Designing a minibinder for the bacterial UPF0235 protein HUU60_11145

The site on the bacterial UPF0235 protein HUU60_11145 poses a problem of mixed chemistry. Its loops and strands present flexible lysines and arginines, exposed backbone and a few nonpolar side chains, and a binder must compensate for the water it displaces from the polar groups.

Target sequence: MVIKVKVIPRSAKNSLEETADGSYVARVTAPPIEGAANEAVIKLLAEHFDAAKSRIKLLSGAKSRMKRFELCE

Starting minibinder, 93 residues: QNPFSYGMTDEELEALGEELIENGDRVRAAETLLYYFIDGDEYIEAFRRAPSEEAQFEFAKRELLEALEENENDPEMQKDAFFQRSLRWLRQQ

Computed backbone of the complex, before any changes:
Amino acid sequence: MVIKVKVIPRSAKNSLEETADGSYVARVTAPPIEGAANEAVIKLLAEHFDAAKSRIKLLSGAKSRMKRFELCE
Amino acid sequence: QNPFSYGMTDEELEALGEELIENGDRVRAAETLLYYFIDGDEYIEAFRRAPSEEAQFEFAKRELLEALEENENDPEMQKDAFFQRSLRWLRQQ
Repeated sequence: MVIKVKVIPRSAKNSLEETADGSYVARVTAPPIEGAANEAVIKLLAEHFDAAKSRIKLLSGAKSRMKRFELCE
Repeated sequence: QNPFSYGMTDEELEALGEELIENGDRVRAAETLLYYFIDGDEYIEAFRRAPSEEAQFEFAKRELLEALEENENDPEMQKDAFFQRSLRWLRQQ
């Protein structure tokens, strides 16, 4: 399953919200260090889908606010 | 702390970015687009440490084009006026 996420960085808290079109908005507090935003989003998605983090793979958008993830079987 | 990192909304950053593009302030426009489109402050820090304004702009252009072009065919991005204006502007530079 492909998951589209818009990331709002530099937020006060980490949160995940599903939008009406089935995509997501992730608010992340992650500091300006390598991959911290991506790891925060993976954690939020894992919690949301009740899935192991290893099932969530970044497909695109490593540095972009517009990211795509795969939830693997 | 970077003063752009906290306190500006997406709408405020969009408005500032559009104003700077319209005024031809390439370096400040590129910095503003980095804040808006890129999710890591290390890119802003690298931009600020570049040895000249020309290097700052070229760094920002490279990083922004890579990020924007990766999502260019997304239907939501195709409808996003600020995304489209930013991408066109960067390609013209």

All structures and outcomes here come from computational prediction, not from experiment. Each variant is built on the current lead, initially the starting design, and compared with it. Residues belong to the binder unless marked as the target's.

1. What does D39L/E45D/E70R do? Prediction: Computed binding drops sharply. In the current lead, loop residue D39 forms a salt bridge with target K67, E70 in helix 4 hydrogen-bonds to the backbone of target G61, and E45 has no steady partner. The variant cannot be placed reliably, but removing acids beside a basic surface is a plausible cause.

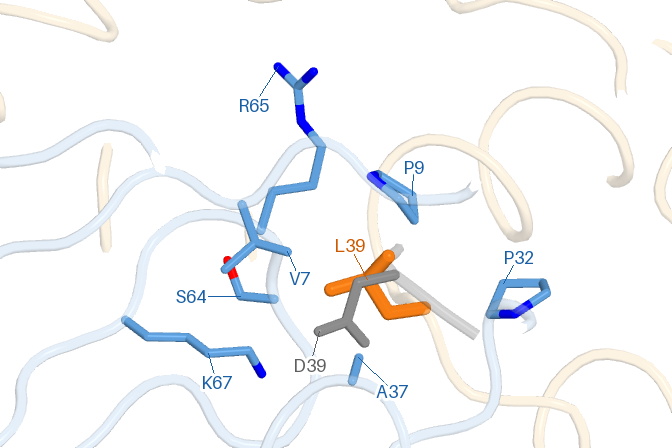
D39L, with the old side chain gray and the new one orange, near target A37, S64, R65 and K67 in blue. Each close-up shows one of several predicted models, with close polar atoms joined by dashes; only those that persist from model to model count as bonds in the text.

2. How does N71D/E76G/K79Q fare? Prediction: It is expected to hurt. N71 in helix 4 hydrogen-bonds to target S64 and the backbone of target M66, and aspartate lacks its donor group. E76G removes a charge near the target's similarly charged D21, but glycine may loosen helix 5. The variant's binding mode is uncertain, so both ideas are tentative.

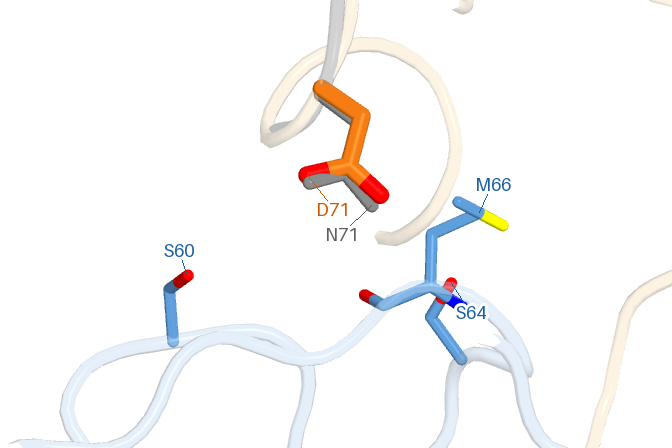
N71D, superimposed on the current lead's pose, with target S60, S64 and M66.

3. What follows from D10E/E63W/D74Q? Prediction: The modelled interface deteriorates. The original acids all form salt bridges: D10 with target K6 and R65, E63 with target K63, and D74 with target K4. No dependable pose emerges. Lost charge at 63 and 74 may matter, as may the longer side chain at 10.

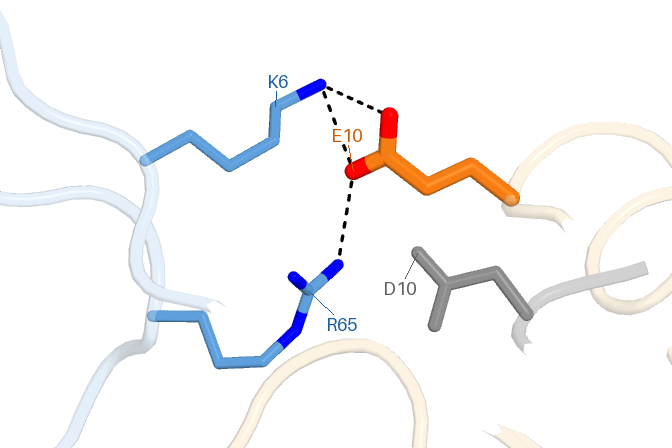
D10E beside target K6 and R65.

4. What is the effect of Y35F/Y36L/Y43R? Prediction: It is expected to reduce affinity greatly. In helix 2, Y35 rests against target R10 and the Y36 backbone bonds to target R65, while Y43 in helix 3 lies against target K63. The new contacts are unresolved, though an arginine next to that lysine could be repelled.

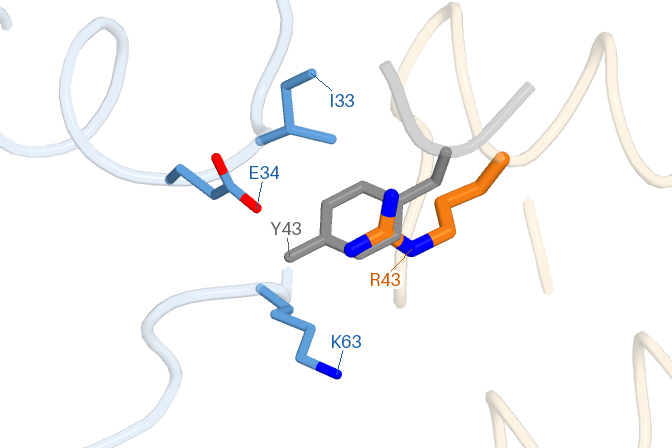
Y43R with target I33, E34 and K63.

5. Does S5Y/D10Q/E70H help or hurt? Prediction: It is expected to hurt badly. S5 has no stable contact, but D10 pairs with target K6 and R65, and E70 meets target S60 and G61. The model finds no convincing arrangement, perhaps because glutamine and histidine cannot supply the lost negative charge.

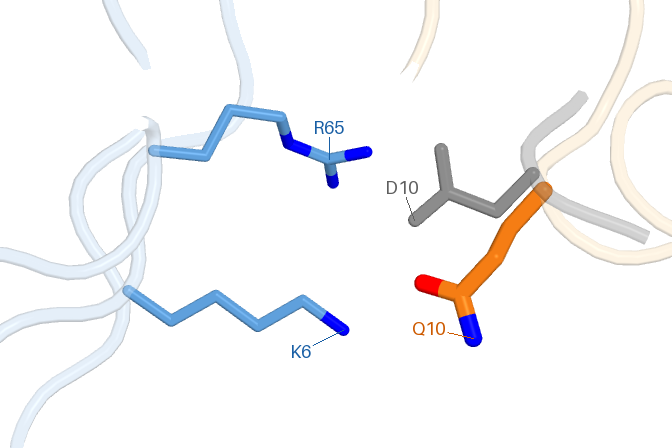
D10Q, overlaid on the current lead's pose, near target K6 and R65.

6. What happens with S5D/D39G/A67Q? Prediction: The modelled interface deteriorates severely. D39 nestles among target A37, K63, S64 and R65, and A67 touches target K63. Glycine may leave a gap and glutamine may crowd the lysine, although no reliable structure confirms either.

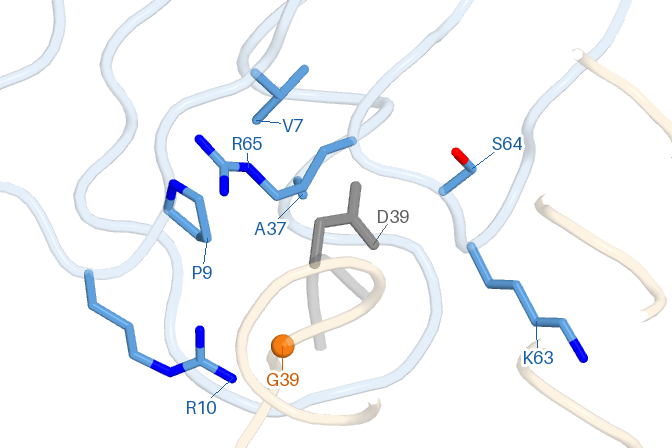
D39G, placed on the current lead's pose, among target A37, K63, S64 and R65.

7. How does P3Y/I38M/Q92N compare? Prediction: Computed binding rises sharply, and this variant becomes the current lead. Positions 3 and 92 have no steady target contact before or after, and M38 lies against target K63 as isoleucine did. Nearby, Y36 gains packing and a hydrogen bond with target R65, and D39 settles against target K67, while the E63 backbone bond and A67 packing with target K63 disappear. Unbranched methionine may let the loop seat better, but no mutation can be credited individually.

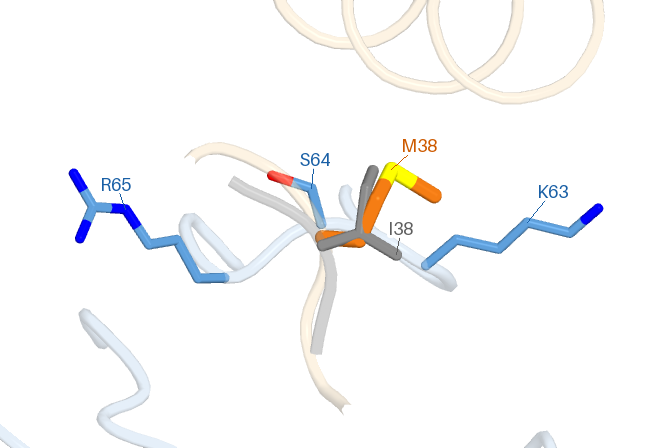
I38M beside target K63, S64 and R65.

8. What does F37I/E45R/N71R bring? Prediction: It is expected to reduce affinity. I37 keeps the backbone bond to target R65, and R45 touches target P32 as E45 does in the current lead. R71 trades a hydrogen bond to target S60 for one to target S64, and D74 and E76 gain contacts with target R68. These contacts do not explain the decline, although added positive charge might.

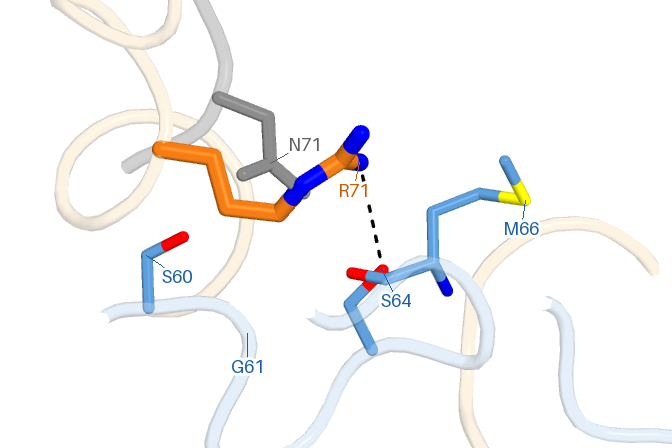
N71R with target S60, G61, S64 and M66.

9. How does the interface respond to Y43Q/E70N/N71H? Prediction: Computed binding falls steeply. Q43 only grazes target K63, where tyrosine packed, and the shorter N70 loses the bond to target G61. H71 still bonds to the backbone of target M66, but E42 loses its bond to that of target E34. Reduced reach at 43 and 70 may be responsible.

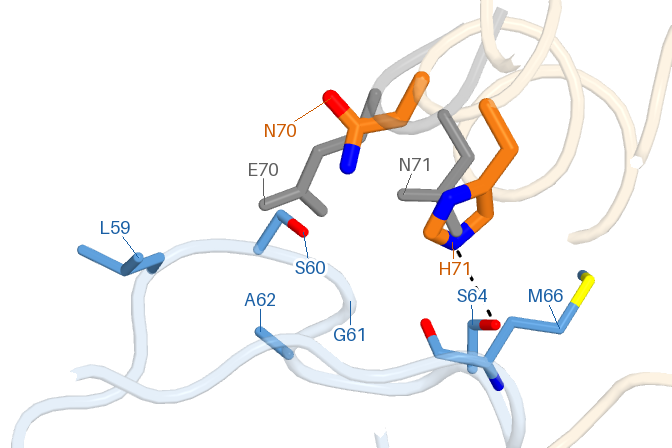
N71H and E70N near target S60, G61, S64 and M66.

10. What comes of D39G/G40D/N71L? Prediction: It is predicted to be very damaging. The aspartate moves from its salt bridge with target K67 to a position that only skims target P9 and R10, and leucine cannot reproduce N71's side-chain hydrogen bonds. The pose is uncertain, but an acid next door apparently does not rescue this combination.

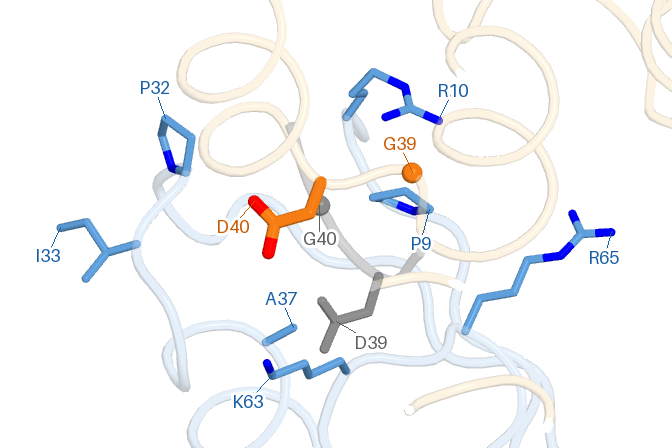
D39G and G40D, overlaid on the current lead's pose, with target P9, R10, A37 and K63.

11. What about E42S/E45L/A67G? Prediction: Computed binding goes down. In helix 3, S42 still touches target P32 and I33 but loses the bond to the backbone of target E34, probably because serine is too short. L45 stays against target P32. G67 gives up a marginal contact with target S64, and Y36 loses packing and a hydrogen bond with target R65.

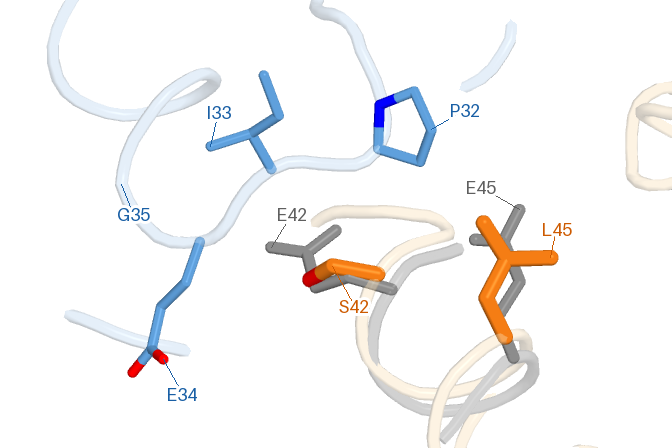
E42S and E45L beside target P32, I33, E34 and G35.

12. Which way does D39G/A50Y/E63K move binding? Prediction: A large loss of affinity is expected. The mutations remove the acids that pair with target K67 and K63, and K63 of the binder may repel the latter. A50 has no steady target contact. The variant's own contacts cannot be assigned.

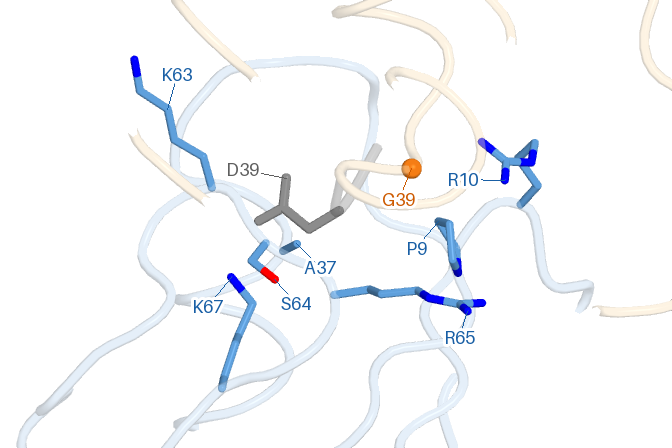
D39G, superimposed on the current lead's pose, near target K63, S64 and K67.

13. How does R28D/M38I/D39G perform? Prediction: The modelled interface deteriorates greatly, leaving no trustworthy pose. R28D adds negative charge at a position with no steady target contact, while D39G removes it beside target K67, which suggests that placement matters more than net charge. The effect of restoring isoleucine at 38 cannot be separated out.

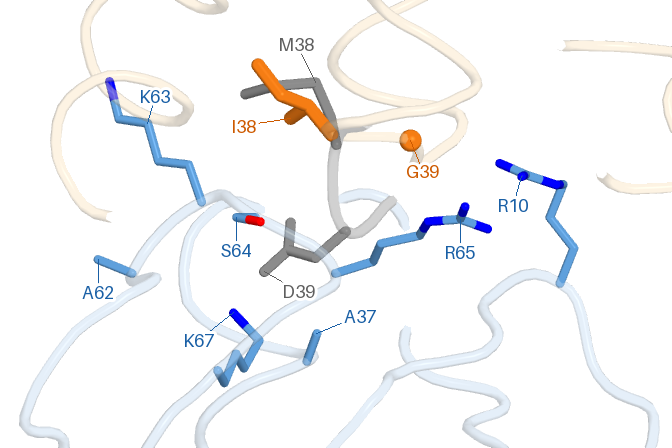
D39G and M38I, placed on the current lead's pose, with target K63, S64, R65 and K67.

14. What results from D39G/A67Y/K79N? Prediction: It is expected to hurt severely. A67 sits just within reach of target S64, where tyrosine may be too bulky, and K79 has no stable partner. The complex is unresolved, but every variant containing D39G fares similarly, which points toward the missing aspartate.

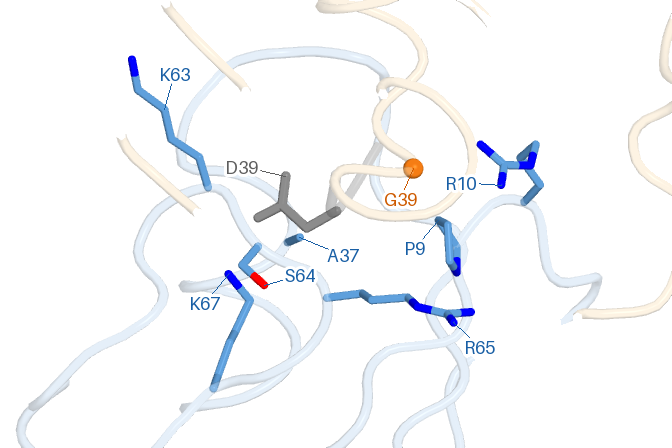
D39G, overlaid on the current lead's pose, beside target A37, K63, S64 and K67.

15. What does F59Y/N71E/M77Y do? Prediction: It is expected to enhance affinity, and this variant becomes the current lead. E71 keeps the hydrogen bond to target S60, exchanges a bond to the backbone of target M66 for packing against that residue, and adds a salt bridge with target R68. Y77 in helix 5 reaches target M66, unlike the methionine it replaces, and F37 and F83 join it. Position 59 still has no steady contact. A charge pair beside a nonpolar cluster plausibly explains the gain, though their shares are unknown.

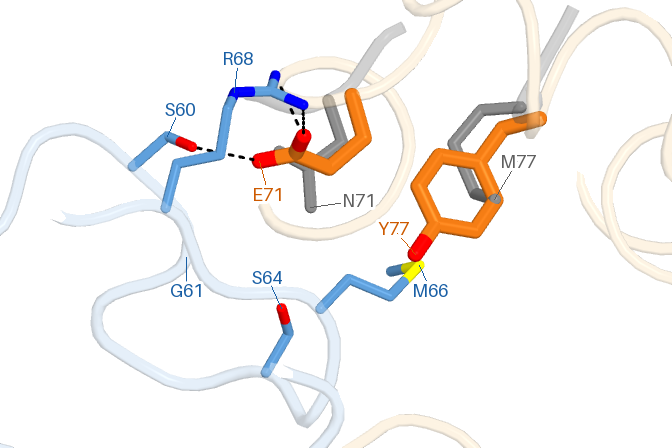
N71E and M77Y with target S60, M66 and R68.

16. How does Y35D/D39E/E63D fare? Prediction: Computed binding plunges. Y35D removes a ring that lies along target R10, at a residue that also hydrogen-bonds to it. The other mutations preserve charge but alter the reach toward target K67 and K63. Without a reliable pose, lost packing and misplaced acids remain equally possible.

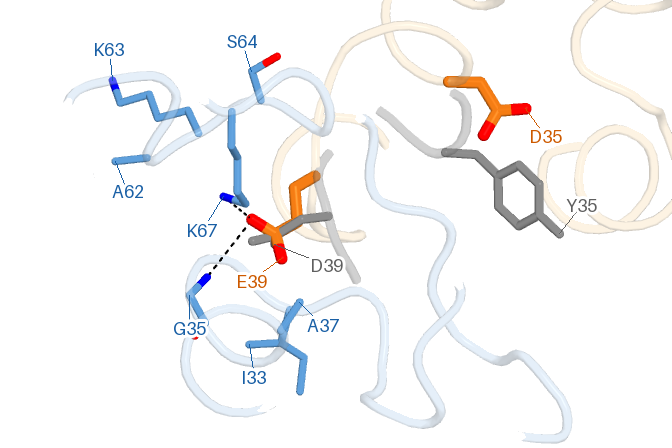
D39E and Y35D with target A37, K63, S64 and K67.

17. What is the effect of E42N/E70S/E71Y? Prediction: It is predicted to be highly damaging. N42 and S70 lose the bonds to the backbone at target E34 and G61. Y71 bonds to target S64 but forfeits the salt bridge with target R68, and F83 leaves target M66. The glutamates seem to supply both length and charge.

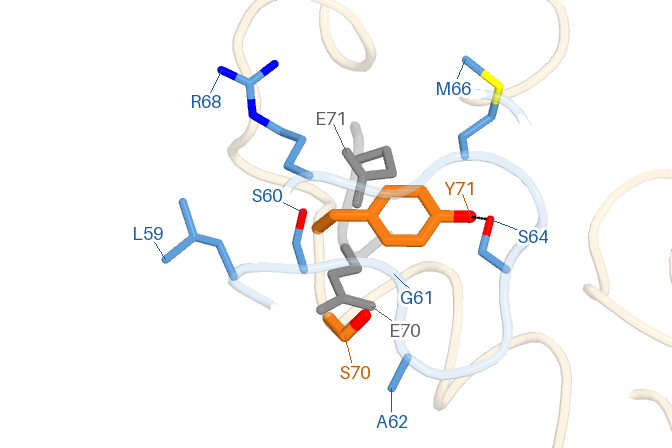
E71Y and E70S near target S60, G61, S64, M66 and R68.

18. What happens with Y6V/D39N/D41N? Prediction: The modelled interface deteriorates sharply. N39 keeps the backbone bond to target K63, but N39 and N41 offer only hydrogen bonds to target K67 and R10 in place of salt bridges. V6 loses tyrosine's contact with target R10, and Y35 loses its hydrogen bonds there. Similar shape may be a poor substitute for charge, although Y6V could share the blame.

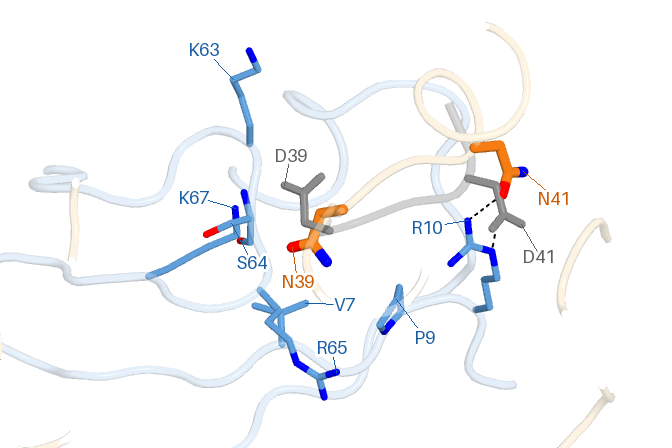
D39N and D41N among target V7, R10, K63, S64 and K67.

19. How does D39L/E70V/E71N compare? Prediction: It is expected to reduce affinity greatly. The acids that engage target K67, G61 and R68 all become neutral, and the variant has no well-defined placement. Leucine and valine are probably poor partners for these polar groups.

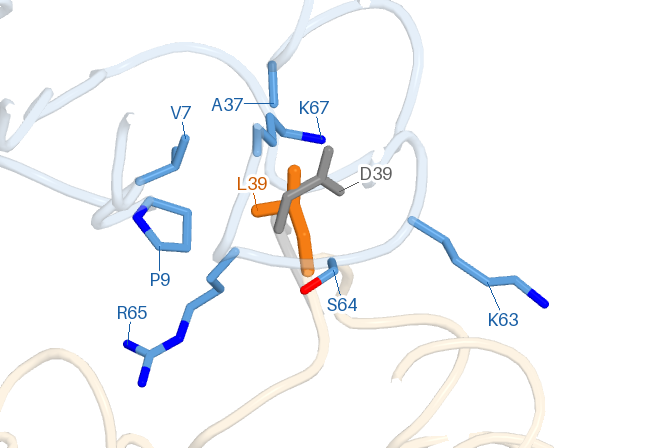
D39L beside target A37, K63, S64 and K67.

The best design overall is variant 15, which carries P3Y/I38M/Q92N together with F59Y/N71E/M77Y. Its interface is confidently modelled, and its computed binding is far better than that of the starting design.

Final sequence: QNYFSYGMTDEELEALGEELIENGDRVRAAETLLYYFMDGDEYIEAFRRAPSEEAQFEYAKRELLEALEEEENDPEYQKDAFFQRSLRWLRNQ

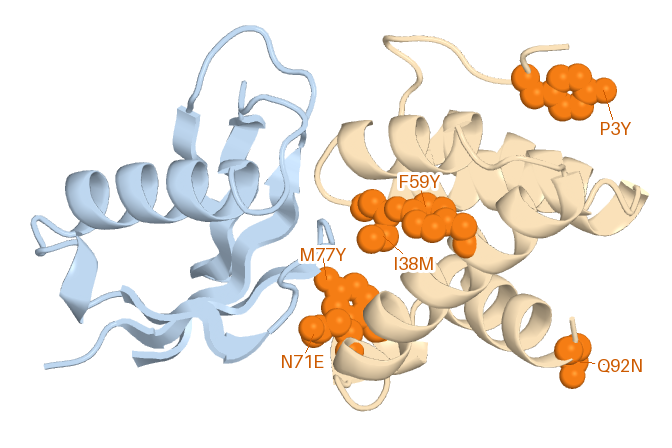
The final complex, with the target pale blue, the binder pale orange and the side chains that differ from the start as orange spheres.

The predictions favor a binder with acids placed precisely against the target's basic residues. The strongest case is D39, which pairs with target K67 while its backbone bonds to that of target K63. Every variant replacing it, even with glutamate or asparagine, is predicted to be much worse, though always alongside other mutations. Around it, D10 pairs with target K6 and R65, D41 with target R10, E63 and E66 with target K63, and E71 and D74 with target R68. Glutamates at 42 and 70 appear to have the length needed to reach the target backbone.

The predictions also favor aromatic and nonpolar packing beside those charges: Y6 and Y35 against target R10, Y36 against target R65, M38 and Y43 against target K63, and F37, Y77 and F83 around target M66. They argue against neutralizing or shortening the interface acids, adding lysine or arginine opposite this basic surface, putting glycine at contact positions, and replacing the contacting tyrosines with nonaromatic side chains.